Engineer: The target is the Halobacterial output domain-containing protein from Haloarcula: MSGTEDGGEVVDSVTEPYESITEVLVRAVSTASDCDPIDLPPLAETVDADVLEALFPAPDSDLTVSFEFAGMDIVLQSPATVYVQRVSLPE

The starting antibody Fv, numbered sequentially along each chain, is: VH: EVQLQQSGAELARPGASVKLSCKASGYTFIDYIIQWVKQRPGQGLEWIGAILPGFDSTRYIQNFKGKATLTADKSSSTAYMQLSSLASEDSAVYYCARGYFIGGNRAFDYWGQGTSVTVSS VL: DIVMTQSPASLSMAIGEKVTIRCITSTDVGRDLNWYQQKPGEPPKLLISETSKLEPGVPSRFSSSGYGTDFVFTIENMLSEDVADYYCLQTGSTEYTFGGGTKLEIK

Predicted complex (target, then binder):
């Protein structure tokens, strides 16, 4: 499990200058779900990746974006931190 | 403005390998899937597999496991398909195509021009 | 593997007639079915995604409907520029399958 516990089950962030927020999001969700990145459900059904790429990193802003994706609760927080937590519903 | 430029025609002997390239431009390469499709002369389309660039994340149809190897180089925005142990049935036109966003609908919205591979003894 | 049955394999139609092409999947693919057009010497072109979503620039005489295992593609009022091969593609599983194709010609 990469990242640190900070309000969720998986925390991940941009660790390299060349990483995009989409890459970090995909990596974090893949880790949390133990699912190959290419098998993740469509992100575009939830959020426009181009919009996320335009908003992040936001080093001089207090920006938070939240949504559900792939059965997970996602929180993106400036400058470029991704929090992923499994939706806690019994089934 | 989205373009997928494929490498030139290949002529190969049985048992050889070839590596085909697909250079992407006009979009953010790592945000889309690159799909690979085979079409034998006078035949229909056959899906080979897909790669998500920037990750070692691939998917192949069963018939091409061990035959095709998909890789990508995000610094050059280029996807590759290596075909190994070539046989006459591998003679075809090979297309690369772009899938929308990572996790978007899986339709193939832009296609390369195709690369012809001919395997002859 | 999902088996795709696309019919008919070939079709001759007069200008102005309605074209109907069908794809049947062996397994439920939901709405994850696409339609492509391929003219001689060209790569395929996406016409319709997610069963019924027309791609930008595709004329409204093209349409498609269906769900699960049974899908229909329609061209209202065929034109000469519609002469091509047509393919469905299912993307509802981890391994994708094209239909066998339909060759559309002018009668």
């Amino acid at each position: 499990m990469s990242g640190t516990e900070d309000g969720g089950e998986v925390v991940d962030s941009v660790t390299e200058p060349y990483e995009s927020i989409t890459e970090v999001l995909v990596r974090a969700v893949s880790t949390a779900s133990d699912c190959d990145p290419i098998d993740l459900p469509p992100l575009a059904e939830t959020v426009d990746a181009d919009v996320l790429e335009a908003l992040f990193p936001a080093p001089d802003s207090d920006l938070t974006v939240s949504f559900e994706f792939a059965g997970m609760d996602i929180v993106l927080q400036s400058p470029a931190t991704v929090y992923v937590q499994r939706v806690s519903l019994p089934e | 403005e989205v373009q997928l430029q494929q490498s030139g025609a290949e002529l190969a002997r049985p048992g050889a390998s070839v590596k085909l390239s697909c250079k992407a431009s006009g979009y953010t390469f790592i945000d889309y899937i690159i799909q690979w499709v085979k079409q034998r002369p006078g035949q229909g389309l056959e899906w080979i597999g897909a790669i998500l660039p920037g990750f070692d994340s691939t998917r192949y149809i069963q018939n091409f496991k061990g035959k095709a190897t998909l890789t990508a180089d995000k610094s050059s925005s280029t996807a590759y398909m290596q075909l190994s142990s070539l046989a006459s049935e591998d003679s075809a036109v090979y297309y690369c195509a772009r899938g929308y966003f990572i996790g978007g609908n899986r339709a193939f919205d832009y296609w390369g021009q195709g690369t012809s591979v001919t395997v002859s003894s | 593997d999902i088996v795709m049955t696309q019919s008919p394999a070939s079709l001759s139609m007069a200008i102005g007639e309605k074209v109907t092409i069908r794809c049947i999947t062996s397994t439920d693919v939901g709405r994850d079915l696409n339609w492509y057009q391929q003219k001689p010497g060209e790569p395929p072109k996406l016409l319709i995604s997610e069963t019924s979503k027309l791609e930008p620039g595709v004329p409204s005489r093209f349409s498609s409907s269906g769900y699960g295992t049974d899908f229909v593609f329609t061209i209202e009022n065929m034109l000469s520029e519609d002469v091509a091969d047509y393919y469905c593609l299912q993307t509802g599983s981890t391994e994708y399958t094209f239909g066998g194709g339909t060759k559309l010609e002018i009668k």

Analyst: All structures here, and all verdicts on binding, are computed rather than measured.

Engineer: What does arginine in place of L:Thr94 do? This light-chain threonine, in CDR-L3, only grazes the target's Asp39.

Analyst: Predicted affinity is about level, so the starting design remains the incumbent. Arginine also just grazes Asp39, with no salt bridge despite the opposite charges. A hydrogen bond appears between heavy-chain H:Ser57 and the target's Asp36, to no evident benefit.

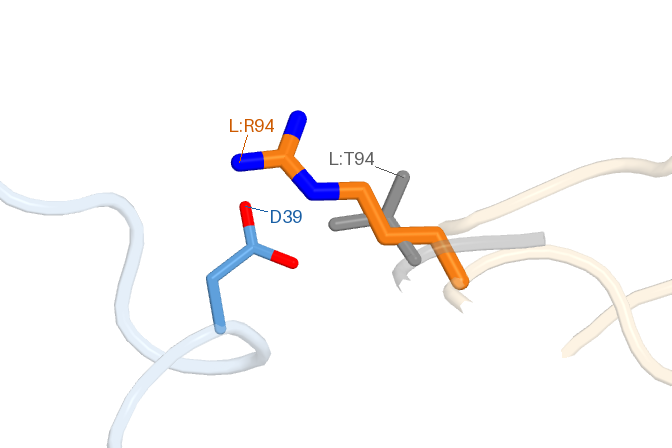
Arginine (orange) in place of L:Thr94 (gray), with the target's Asp39 (blue). Throughout, dashed lines are the polar contacts of just the one model drawn; a bond that most other predictions lack is treated as absent in the text.

Engineer: And leucine in place of H:Phe55, in CDR-H2? The ring rests against the target's Glu23, Val26 and Pro37.

Analyst: That is predicted to impair binding. The mutant has no reliable modelled pose, but leucine probably lacks the breadth to cover those helical residues.

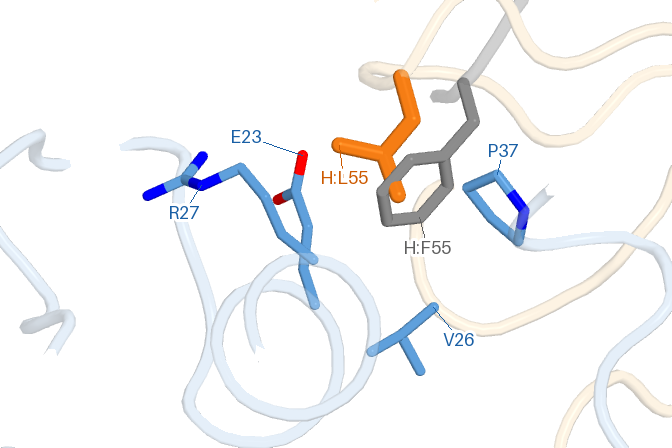
Leucine in place of H:Phe55, with the target's Glu23, Val26, Arg27 and Pro37.

Engineer: Take lysine in place of H:Asp31 with tyrosine in place of H:Ala50. The CDR-H1 aspartate lies near the target's acidic Asp50 and Glu53, and the CDR-H2 alanine brushes its Ile38.

Analyst: Predicted affinity falls, and the pose is uncertain. Lysine should suit those acids, so tyrosine's bulk may be the trouble, but neither substitution is isolated.

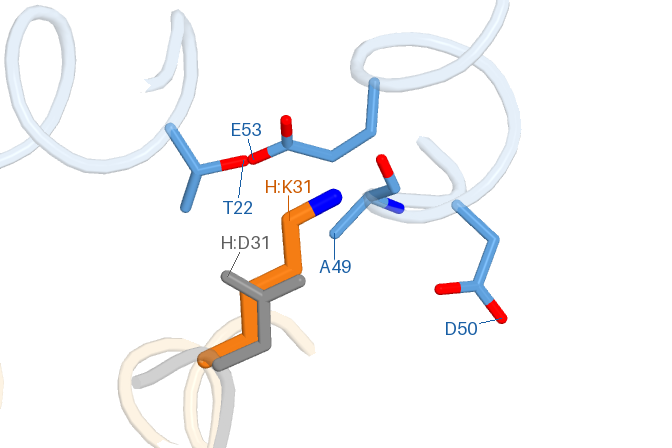
Lysine in place of H:Asp31, overlaid on the incumbent's pose, with the target's Thr22, Ala49, Asp50 and Glu53.

Engineer: What about asparagine in place of H:Arg59 and arginine in place of H:Gly104? H:Arg59, in CDR-H2, forms a salt bridge with the target's Asp39; the CDR-H3 glycine skims its Pro42 and Ala44.

Analyst: The pair is computed to be unfavorable. Without a dependable structure, a lost salt bridge and a crowded loop are both plausible.

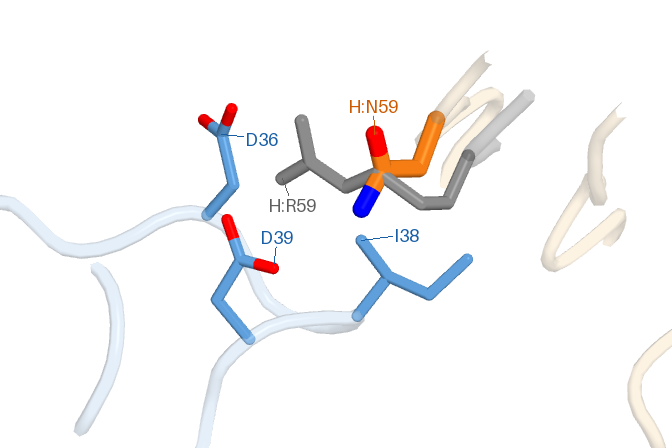
Asparagine in place of H:Arg59, with the target's Asp36, Ile38 and Asp39.

Engineer: How does isoleucine in place of H:Leu52 fare? This CDR-H2 leucine sits against the target's Pro37 and Ile38.

Analyst: It is predicted to impair binding, and no clear pose emerges. The two are isomers, so shape presumably matters: branching nearer the backbone may spoil the fit.

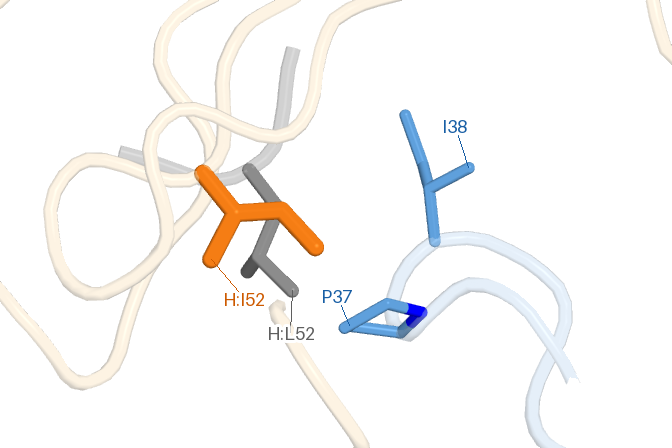
Isoleucine in place of H:Leu52, with the target's Pro37 and Ile38.

Engineer: Consider valine in place of H:Asp31, near the target's Asp50 and Glu53, plus aspartate in place of H:Arg59, the partner of its Asp39.

Analyst: Predicted binding is essentially unchanged, and the incumbent stays. Valine meets the target's Thr22 and Ala49, while the new aspartate faces Asp39 with a like charge. A gain at one site may offset a loss at the other, or neither may matter much.

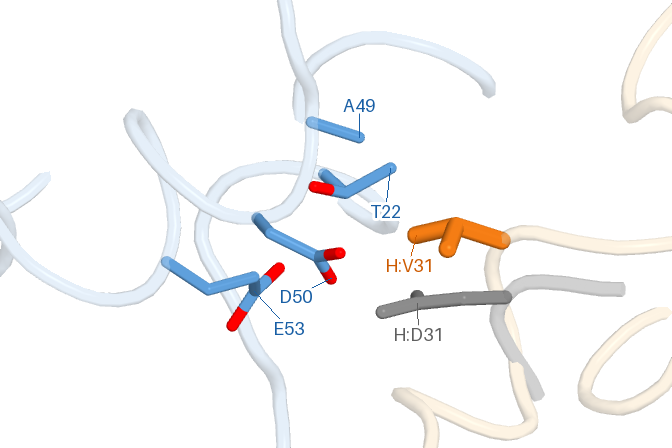
Valine in place of H:Asp31, with the target's Thr22, Ala49, Asp50 and Glu53.

Engineer: What of leucine in place of H:Tyr32 with glycine in place of H:Phe55? The CDR-H1 tyrosine has no consistent target contact; the phenylalanine covers the target's Glu23, Val26 and Pro37.

Analyst: Predicted affinity falls. The mutant cannot be placed reliably, but losing the ring is a likely cause, as with the earlier leucine at H:55.

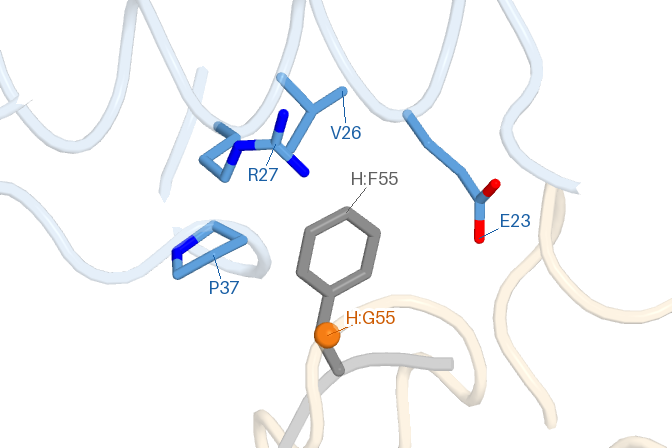
Glycine in place of H:Phe55, overlaid on the incumbent's pose, with the target's Glu23, Val26, Arg27 and Pro37.

Engineer: And histidine in place of H:Ile30 with aspartate in place of H:Gly104? The CDR-H1 isoleucine touches the target's Glu23, and the glycine skims its Pro42 and Ala44.

Analyst: Together they are computed to be neutral, and neither is kept. Histidine hydrogen-bonds to the target's Ser20 and Glu53 and lies against Ser20 and Glu23. Framework H:Lys74 gains packing with Glu23 and a hydrogen bond to the target's Tyr18 backbone. The aspartate, however, approaches the target's Glu45, while L:Glu50 no longer does. That new repulsion may cancel the gains.

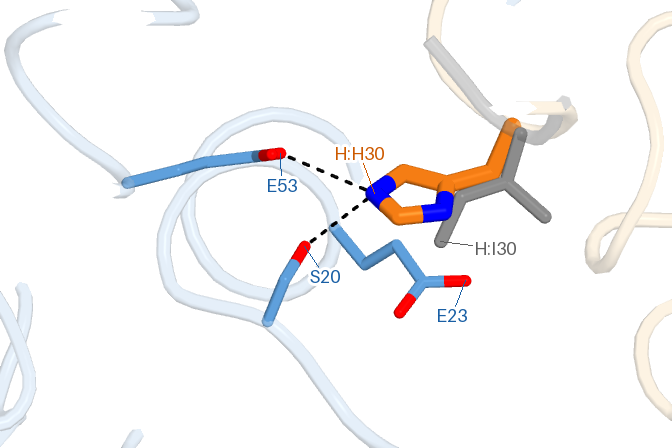
Histidine in place of H:Ile30, with the target's Ser20, Glu23 and Glu53.

Engineer: Take glycine in place of H:Ser57 and glutamate in place of H:Gly103. The CDR-H2 serine contacts the target's Pro37 and Ile38, hydrogen-bonding to the latter's backbone; the CDR-H3 glycine grazes its Ala44.

Analyst: This mutant is predicted to impair binding. Its contacts are uncertain, but glycine cannot supply the hydroxyl, and glutamate may be unwelcome on an acidic surface.

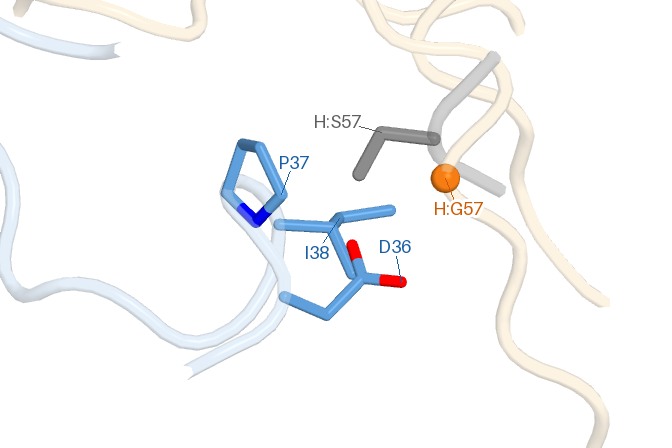
Glycine in place of H:Ser57, with the target's Asp36, Pro37 and Ile38.

Engineer: How about glutamine in place of H:Phe55, on the target's Glu23, Val26 and Pro37, with valine in place of H:Gly103, beside its Ala44?

Analyst: The combination is computed to be unfavorable, with no settled pose. Polar glutamine is probably a poor match for valine and proline on the target, though the H:103 substitution could contribute.

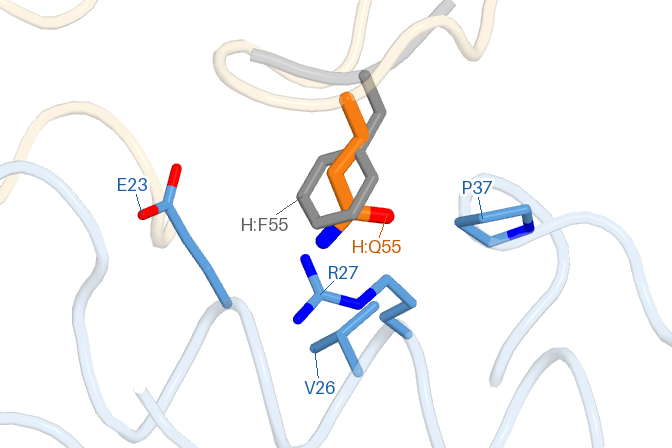
Glutamine in place of H:Phe55, with the target's Glu23, Val26, Arg27 and Pro37.

Engineer: What comes of glutamate in place of H:Ile30, which touches the target's Glu23, and threonine in place of H:Gly104, beside its Pro42 and Ala44?

Analyst: Predicted affinity falls. The geometry is unresolved, so repulsion between glutamates and crowding by threonine are only possibilities.

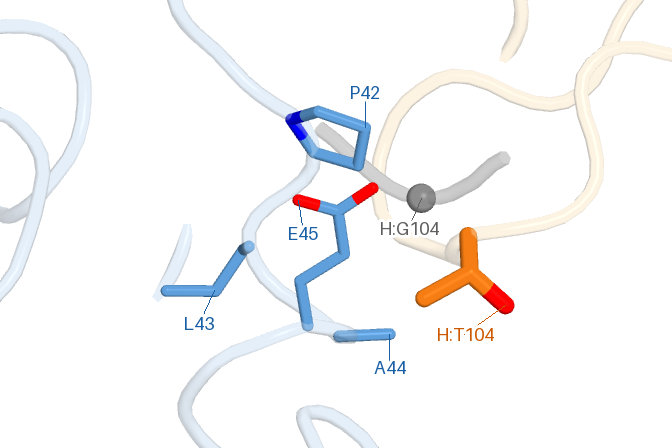
Threonine in place of H:Gly104, with the target's Pro42, Leu43, Ala44 and Glu45.

Engineer: And leucine in place of H:Arg106? This CDR-H3 arginine hydrogen-bonds to the backbone of Leu40, in a target loop.

Analyst: That substitution is predicted to impair binding. No trustworthy pose results, but leucine's side chain cannot donate that bond, which may explain the loss.

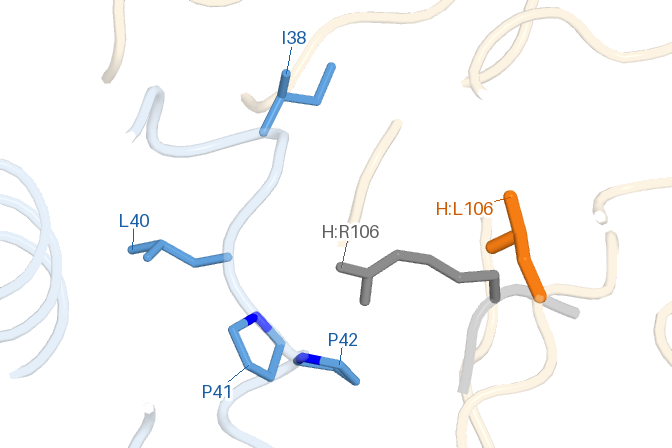
Leucine in place of H:Arg106, with the target's Ile38, Leu40, Pro41 and Pro42.

Engineer: Consider arginine in place of H:Tyr32, which lacks a steady contact, with phenylalanine in place of H:Ser57, which sits on the target's Pro37 and Ile38.

Analyst: They are computed to be unfavorable, and the placement is unclear. Phenylalanine forfeits serine's hydrogen bond and may be too large, although arginine's share is unknown.

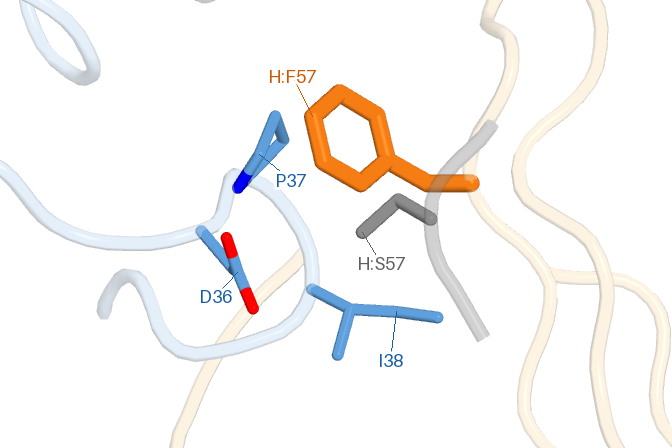
Phenylalanine in place of H:Ser57, with the target's Asp36, Pro37 and Ile38.

Engineer: What about tyrosine in place of H:Ile102? This CDR-H3 isoleucine leans on the target's Thr22.

Analyst: Predicted affinity rises sharply, and this mutant becomes the incumbent. Tyrosine packs against the target's Val26 and Leu43, and its backbone hydrogen-bonds to that of Ala44. The ring seems to reach hydrophobic surface that isoleucine misses. H:Ile30 loses its contact with the target's Glu23, but two like-charge pairings also disappear: H:Asp31 with the target's Glu53, and L:Glu50 with its Glu45.

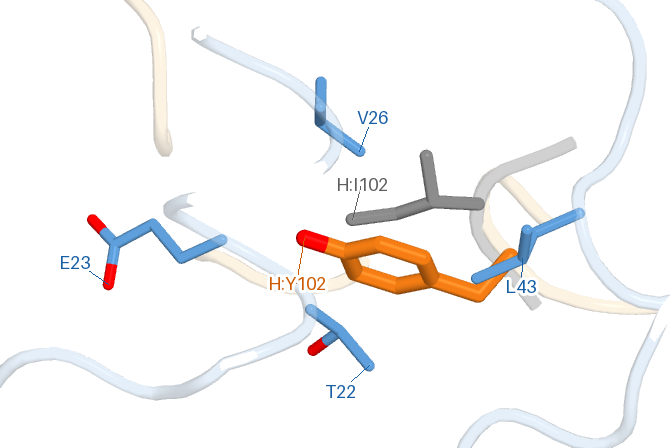
Tyrosine in place of H:Ile102, with the target's Thr22, Glu23, Val26 and Leu43.

Engineer: On that incumbent, how does tyrosine in place of H:Arg106 fare? The arginine bonds to the target's Leu40 backbone and here also rests on its Pro42.

Analyst: It is predicted to impair binding severely. Tyrosine keeps the Pro42 contact but loses the hydrogen bond, and H:Ile33 comes away from the target's Ile38. Together with the leucine mutant, this suggests that packing alone cannot replace arginine's bond.

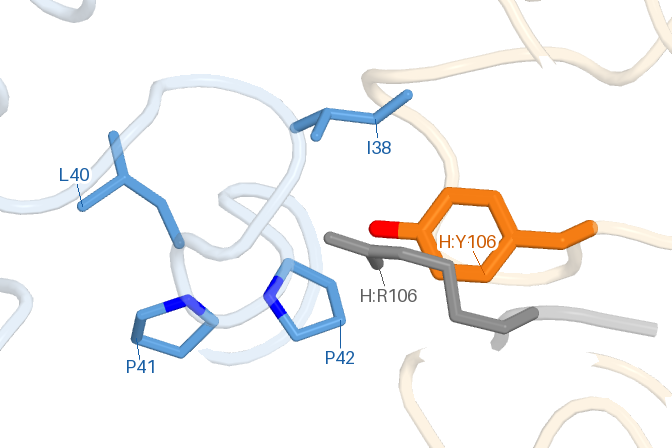
Tyrosine in place of H:Arg106, with the target's Ile38, Leu40, Pro41 and Pro42.

Engineer: Take tyrosine in place of H:Phe101 and serine in place of H:Gly104, both in CDR-H3. The phenylalanine lies against the target's Val26 and Pro37; the glycine skims its Pro42, Ala44 and Glu45.

Analyst: The pair is computed to be favorable, and both join the incumbent. Tyrosine keeps the ring contacts and adds a hydrogen bond to Pro37's backbone, while H:Tyr102 gains contact with the target's Ala49. Serine only skims the same neighbours, so the new bond is the likelier cause, though no mutant separates the two.

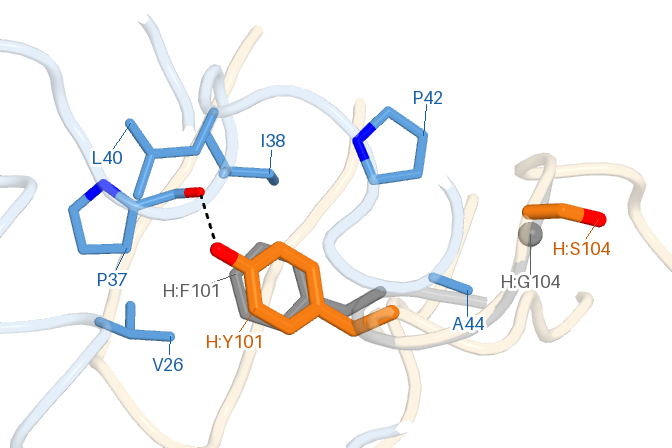
Tyrosine in place of H:Phe101 and serine in place of H:Gly104, with the target's Val26, Pro37, Ile38, Leu40, Pro42 and Ala44.

Engineer: And isoleucine in place of H:Arg59 with arginine in place of H:Tyr101? H:Arg59 touches the target's Ile38 and pairs with its Asp39; the tyrosine holds those Val26 and Pro37 contacts.

Analyst: Predicted affinity falls steeply, leaving no credible pose. An earlier mutant gives up H:Arg59 at no net cost, which points toward the exchange of a ring for a charge on hydrophobic surface, but both may contribute.

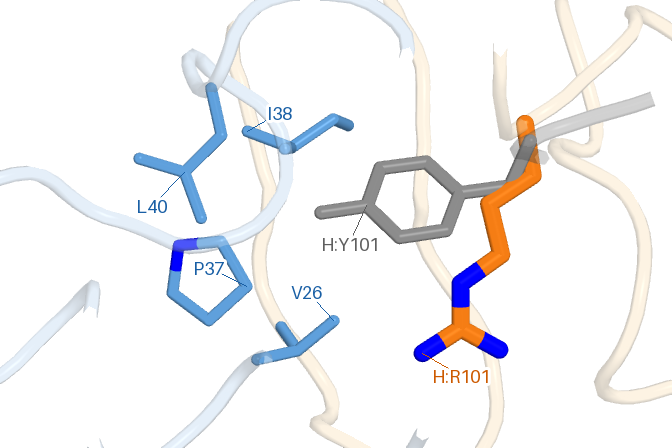
Arginine in place of H:Tyr101, overlaid on the incumbent's pose, with the target's Val26, Pro37, Ile38 and Leu40.

Engineer: Which design is best overall?

Analyst: The one carrying H:Tyr101, H:Tyr102 and H:Ser104, with a confidently modelled interface and predicted binding far better than the start: VH: EVQLQQSGAELARPGASVKLSCKASGYTFIDYIIQWVKQRPGQGLEWIGAILPGFDSTRYIQNFKGKATLTADKSSSTAYMQLSSLASEDSAVYYCARGYYYGSNRAFDYWGQGTSVTVSS VL: DIVMTQSPASLSMAIGEKVTIRCITSTDVGRDLNWYQQKPGEPPKLLISETSKLEPGVPSRFSSSGYGTDFVFTIENMLSEDVADYYCLQTGSTEYTFGGGTKLEIK

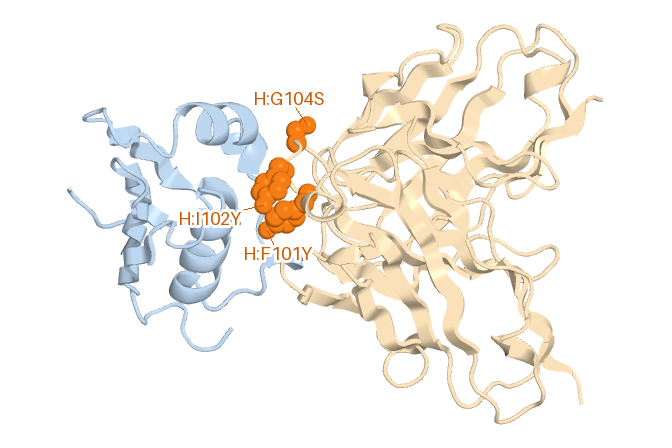
The final complex, with the target pale blue, the binder pale orange and the substituted side chains as orange spheres.

Engineer: What does this target want from a binder?

Analyst: The predictions favor aromatic rings over its helical surface: H:Phe55 and H:Tyr101 on the target's Val26 and Pro37, and H:Tyr102, which in the final model lies on its Thr22, Leu43 and Ala49. Around the target's Ile38, they favor close packing by H:Ile33 and H:Leu52. They also favor hydrogen bonds to the target's backbone, from H:Tyr101 to Pro37, the small H:Ser57 to Ile38, and H:Arg106 to Leu40. H:Arg59 and L:Thr94 meet the target's Asp39 but appear more negotiable.

They argue against removing the ring at H:55, shifting the branch at H:52, or replacing the arginine at H:106. Less certainly, since the evidence comes from paired substitutions, they discourage a charge at H:101 and replacing H:Ser57 or H:Gly103.